Q: A leucine on one of the target's helices sits amid the nanobody's side chains. The target is a carrier domain-containing protein from Nocardia: MTEHYGLTGTGPHTVDIDDSEAVLSVIEDQLGVGRPRPDLRMTDSIRDDIDLDSLSMMEALTRVEDEYRIELIDNPEIGEVVTVADLVALIQRVYRAAHPGSAGAEENS
The starting nanobody is: QLQLVESGGGLVQAGGSMRLSCAASRNIDNTLMGWHRQAPGKQRELVAKIFGDRTDYADSVKGRFTISRDNTKNTVYLQMNSLKVEDTAVYYCAFDAGGFFKVYWGQGTQVTVSS
How do they meet?

A: That leucine is target Leu55, surrounded by binder Leu32, His36, Leu46, Ala94 and Val103. Nearby, binder Lys49 pairs with target Asp53, while Phe100 and Phe101 of the CDR3 loop lie against target Ile46 and Met57. All structures and binding effects here come from computation, not measurement.

Q: Taking that nanobody as the current lead, does Gly99→Tyr/Phe100→Gly undermine what it does well?

A: Yes, severely, by prediction. In the lead, Gly99 grazes target Arg47, and Phe100 covers target Ile46, Arg47, Asp53, Ser54 and Met57. Shifting the ring one position along CDR3 leaves no reliable pose, and either mutation could be responsible.

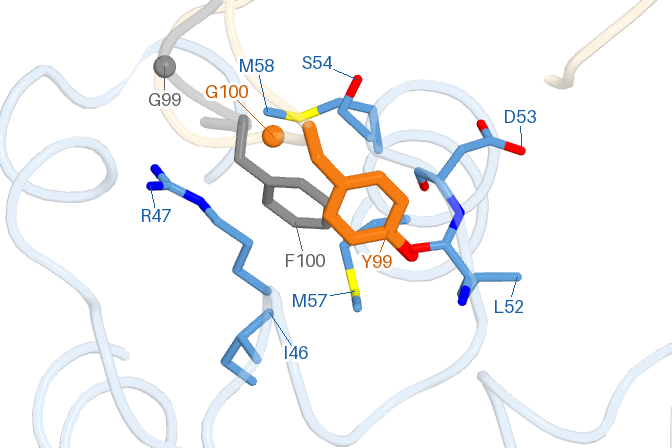
Gly99→Tyr/Phe100→Gly is laid onto the lead's pose, with old side chains gray, new ones orange, and target residues including Ile46 and Arg47 blue. The close-ups each come from a single predicted structure, whose polar contacts are dashed; the description keeps to bonds found in a majority of the models.

Q: Tighter or looser binding after Asp96→Gly/Phe100→His?

A: Much looser, the prediction says. Glycine cannot make Asp96's side-chain hydrogen bond to target Ser54, and histidine is smaller and more polar than Phe100. The new complex is too uncertain to show what replaces their contacts.

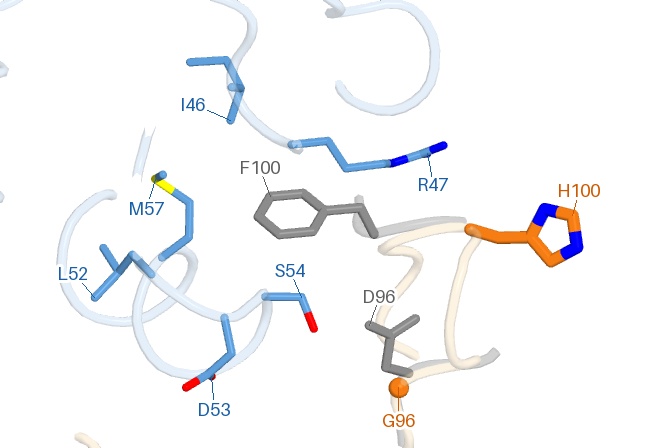
Asp96→Gly/Phe100→His is overlaid on the lead's pose near target Arg47, Asp53 and Ser54.

Q: After Leu32→Tyr/Phe101→Leu, does the nanobody bind more or less avidly?

A: Far less avidly, as modelled. Leu32 in CDR1 rests on target Asp53 and Leu55, while Phe101 occupies a hydrophobic patch of target Ile46, Met57, Met58, Ile78 and Val81. The design cannot be placed convincingly, and the two effects cannot be separated.

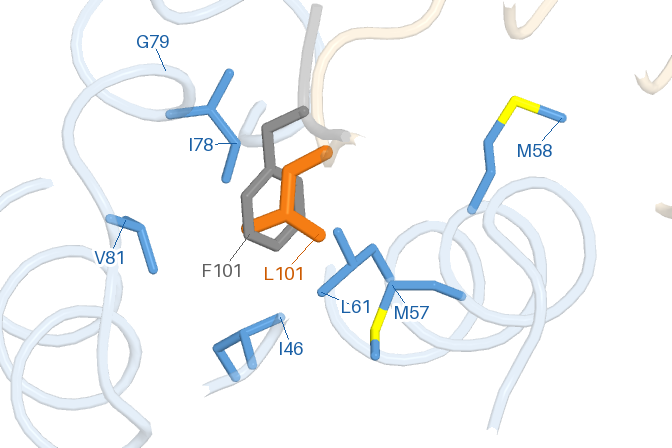
Phe101→Leu is shown among target Ile46, Met57, Met58 and Ile78.

Q: Does Lys49→Tyr/Phe100→Trp strengthen or weaken the complex?

A: It is predicted to weaken it greatly. Lys49 in CDR2 forms a salt bridge with target Asp53 and a hydrogen bond with target Ser56. Losing that charge may hurt, as may the larger ring at 100, but no dependable arrangement emerges to inspect.

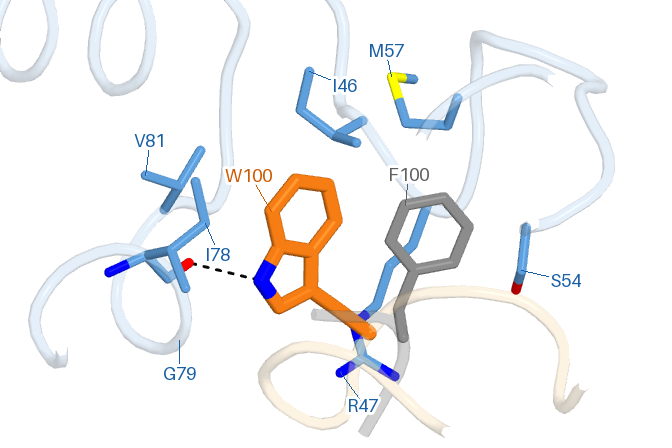
Phe100→Trp appears with target Ile46, Arg47 and Met57.

Q: Briefly: Ala94→Met/Val103→Leu and binding?

A: It sharply impairs predicted binding, leaving the pose unresolved. Both original residues touch target Leu55, and Val103 also meets target Met58. Larger side chains may overfill an already snug space.

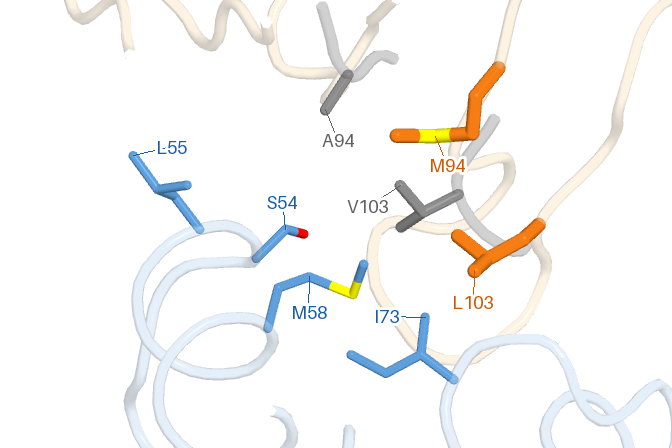
Ala94→Met/Val103→Leu is drawn with target Leu55 and Met58.

Q: Real talk, is Phe100→Asn/Phe101→Trp bad news for binding?

A: No, good news: predicted binding rises, and this becomes the current lead. Asn100 trades the ring's broad packing for a backbone hydrogen bond to target Arg47. Trp101 keeps the hydrophobic patch, reaches target Arg47 and Leu61, and hydrogen-bonds to the backbone of target Val81. Binder Asp96 also gains a salt bridge to Arg47, and Val103 meets target Ser54. A ring at 100 is dispensable here, though neither mutation can claim the gain alone.

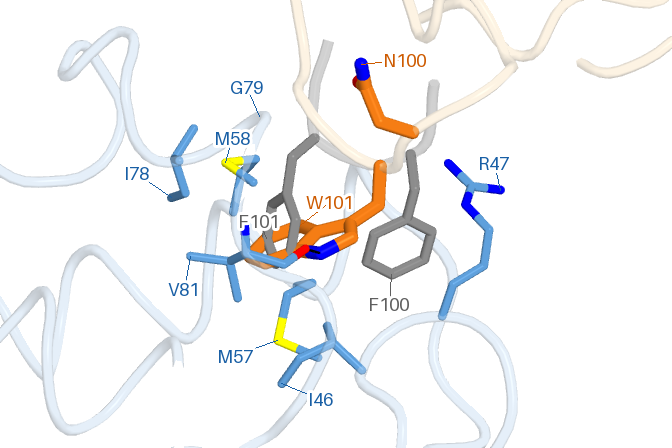
Phe100→Asn/Phe101→Trp is shown with target Ile46, Arg47, Met57 and Val81.

Q: Does Leu32→Tyr/Trp101→Ala undermine the new lead?

A: Yes, computed binding falls steeply, with no settled pose. Alanine probably leaves Trp101's hydrophobic patch largely uncovered, and tyrosine may crowd target Asp53 and Leu55. Both designs with Tyr32 fare badly, but neither tests it alone.

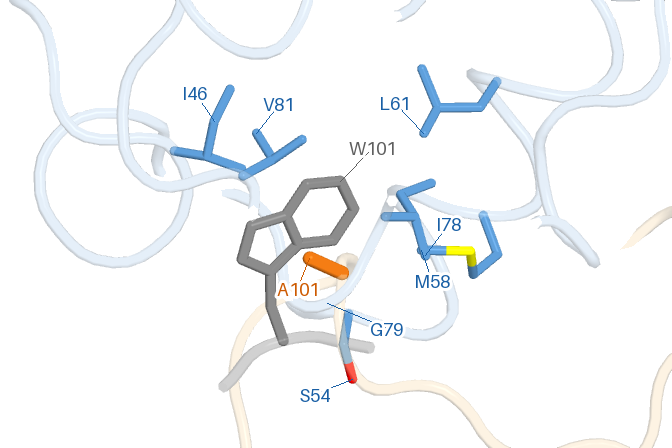
Trp101→Ala is placed on the lead's pose near target Ile46, Met58 and Ile78.

Q: Tighter or looser after Trp101→Leu alone?

A: Tighter, by prediction, making this the current lead. Leucine keeps target Ile46, Met57 and Ile78 but gives up tryptophan's wider reach and hydrogen bond. Binder Asn100 now lies against target Val81 and bonds to its backbone, and Gln43 meets target Asp66. A compact hydrophobic residue may let the loop settle better. That casts suspicion on Tyr32 in the earlier Leu101 design, although that one also had Phe100.

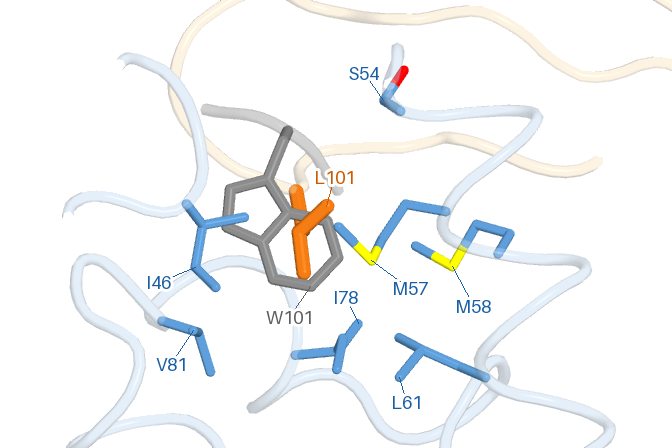
Trp101→Leu appears among target Ile46, Met57, Ile78 and Val81.

Q: After Asp53→Glu/Leu101→Trp, does the nanobody bind more or less avidly?

A: Far less avidly, the prediction suggests, with no trustworthy placement. The binder's own Asp53, in CDR2, has no steady target contact, and Trp101 reverses the previous gain at the hydrophobic patch. Since tryptophan fits an earlier lead, the contacts don't explain so large a drop.

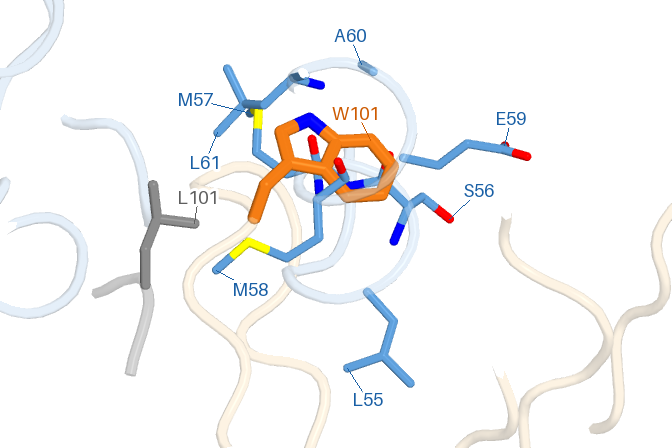
Leu101→Trp is laid onto the lead's pose with target Met57, Met58 and Leu61.

Q: Does Asp96→Gln/Asn100→Thr strengthen or weaken the complex?

A: It greatly weakens the modelled complex, whose geometry becomes uncertain. In the lead, Asp96 bonds to target Arg47 and Ser54, and Asn100 to the backbone of target Val81. Neutral glutamine cannot keep the salt bridge to Arg47, and threonine may be too short to reach Val81.

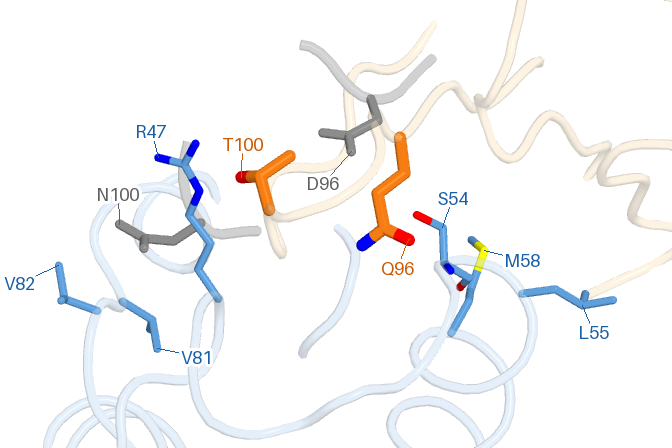
Asp96→Gln/Asn100→Thr is drawn with target Arg47, Ser54 and Val81.

Q: Briefly: Gly34→Tyr/Ala94→Ile and binding?

A: It is expected to impair it badly. Binder Gly34 just brushes target Leu55, and Ala94 sits against it. Their smallness plausibly makes room for that leucine, and with both enlarged, no convincing fit appears.

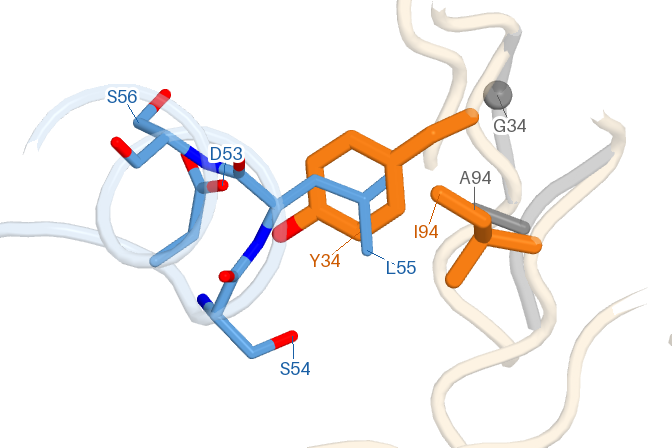
Gly34→Tyr/Ala94→Ile is overlaid on the lead's pose beside target Ser54 and Leu55.

Q: Real talk, is Leu32→Gly/Ala94→Ser bad news?

A: Yes, predicted binding suffers heavily, and the docking is unclear. Glycine removes the side chain resting on target Asp53 and Leu55, while serine brings a hydroxyl to a nonpolar contact. Leu55 seems to need hydrophobic company as well as room.

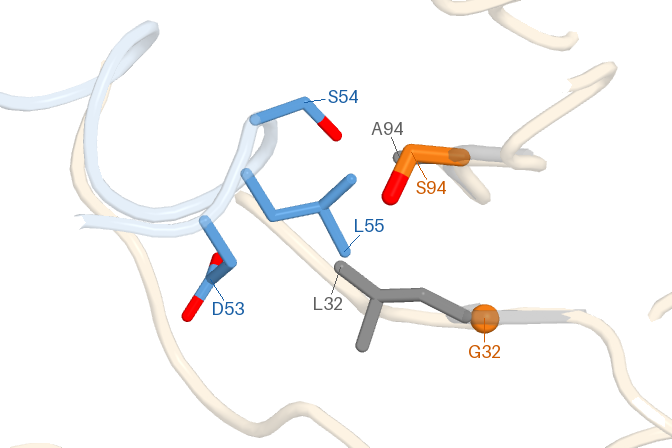
Leu32→Gly/Ala94→Ser is set on the lead's pose beside target Asp53 and Leu55.

Q: Does Leu32→Val/Gly98→Tyr undermine the current lead?

A: Yes, substantially in the prediction, which offers no firm pose. Valine may fall short of Leu32's contacts with target Asp53 and Leu55. Alternatively, tyrosine may disturb the loop where Gly98 skims target Arg47.

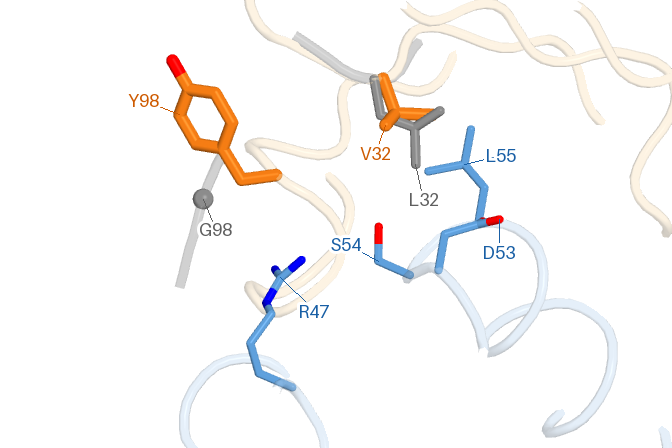
Leu32→Val/Gly98→Tyr is laid onto the lead's pose with target Arg47, Asp53 and Leu55.

Q: Tighter or looser after Gly99→Tyr alone?

A: Much looser, as computed. Gly99's backbone hydrogen-bonds to target Arg47 in the lead, and this mutation suffices to lose a credible complex. The loop may need glycine's flexibility or lack space for a ring, which could also explain the first design's result.

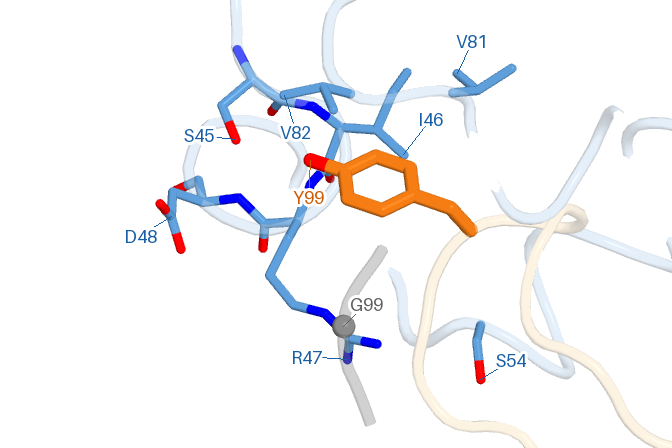
Gly99→Tyr is placed on the lead's pose near target Ile46, Arg47 and Asp48.

Q: After Arg54→Thr/Gly98→Asp, does the nanobody bind more or less avidly?

A: More avidly, by prediction, so this becomes the current lead. Binder position 54 has no steady contact before or after, and Asp98, like glycine, only grazes target Arg47. Binder Asp96 gains packing on target Ser54, and Leu101 on target Met58, while Asn100 loses target Val81 and Trp105 loses a hydrogen bond to the backbone of target Ile73. Negative charge near Arg47 might help, but the contacts give no clear explanation, and neither mutation is tested alone.

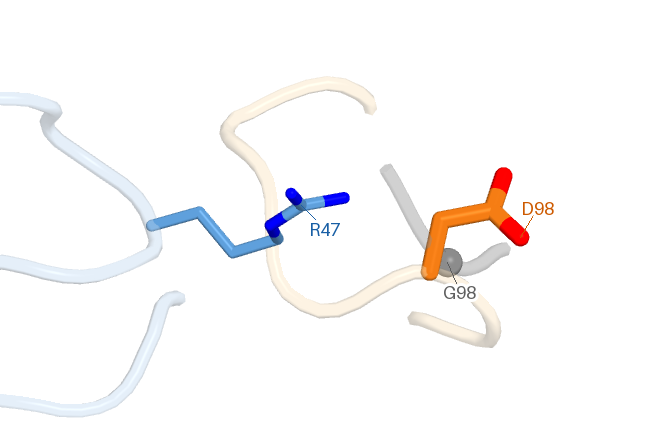
Gly98→Asp is shown with target Arg47.

Q: Does Phe51→Glu strengthen or weaken the complex?

A: Neither: predicted binding is about the same, and the current lead stays. This CDR2 position makes no lasting target contact with either side chain, which probably explains the tolerance. Binder Asp96 loses its packing on target Ser54 at no evident cost.

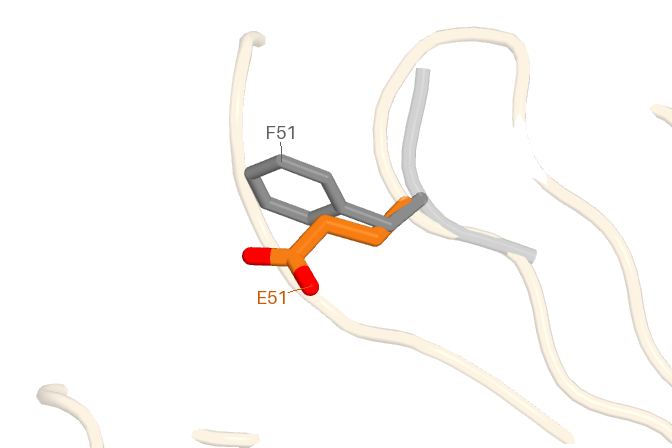
Phe51→Glu is shown with no target residue close enough to draw.

Q: Which design comes out best overall?

A: The one carrying Arg54→Thr/Gly98→Asp/Phe100→Asn/Phe101→Leu, which has a confidently modelled interface and is predicted to bind far better than the start: QLQLVESGGGLVQAGGSMRLSCAASRNIDNTLMGWHRQAPGKQRELVAKIFGDTTDYADSVKGRFTISRDNTKNTVYLQMNSLKVEDTAVYYCAFDADGNLKVYWGQGTQVTVSS

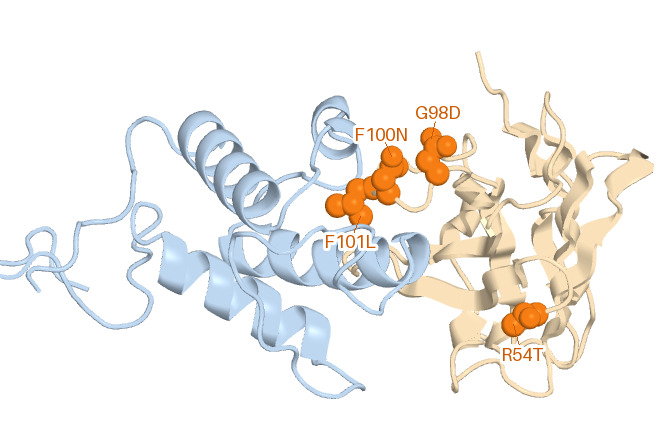
The whole final complex has the target pale blue, the binder pale orange, and side chains that differ from the start as orange spheres.

Q: So what does this target want from a binder?

A: The predictions favor a close, nonpolar seat for target Leu55, built from binder Leu32, Leu46 and Val103, with small Gly34 and Ala94 and a hydrogen bond from His36 to Leu55's backbone. They favor a hydrophobic residue at 101 for the patch around target Ile46, Met57 and Ile78, with leucine ahead of tryptophan when Asn100 is its neighbour. Around this core, the best design keeps positive Lys49 against target Asp53 and Asp96 bonded to target Ser54. Its framework contributes too: Gln43, Arg44 and Trp105 meet target Asp66, Asp74 and Met58, respectively.

The predictions argue most directly against tyrosine at 99. They also disfavor crowding or stripping the seat for Leu55 and removing the charges at binder 49 and 96, though those cautions rest on paired mutations.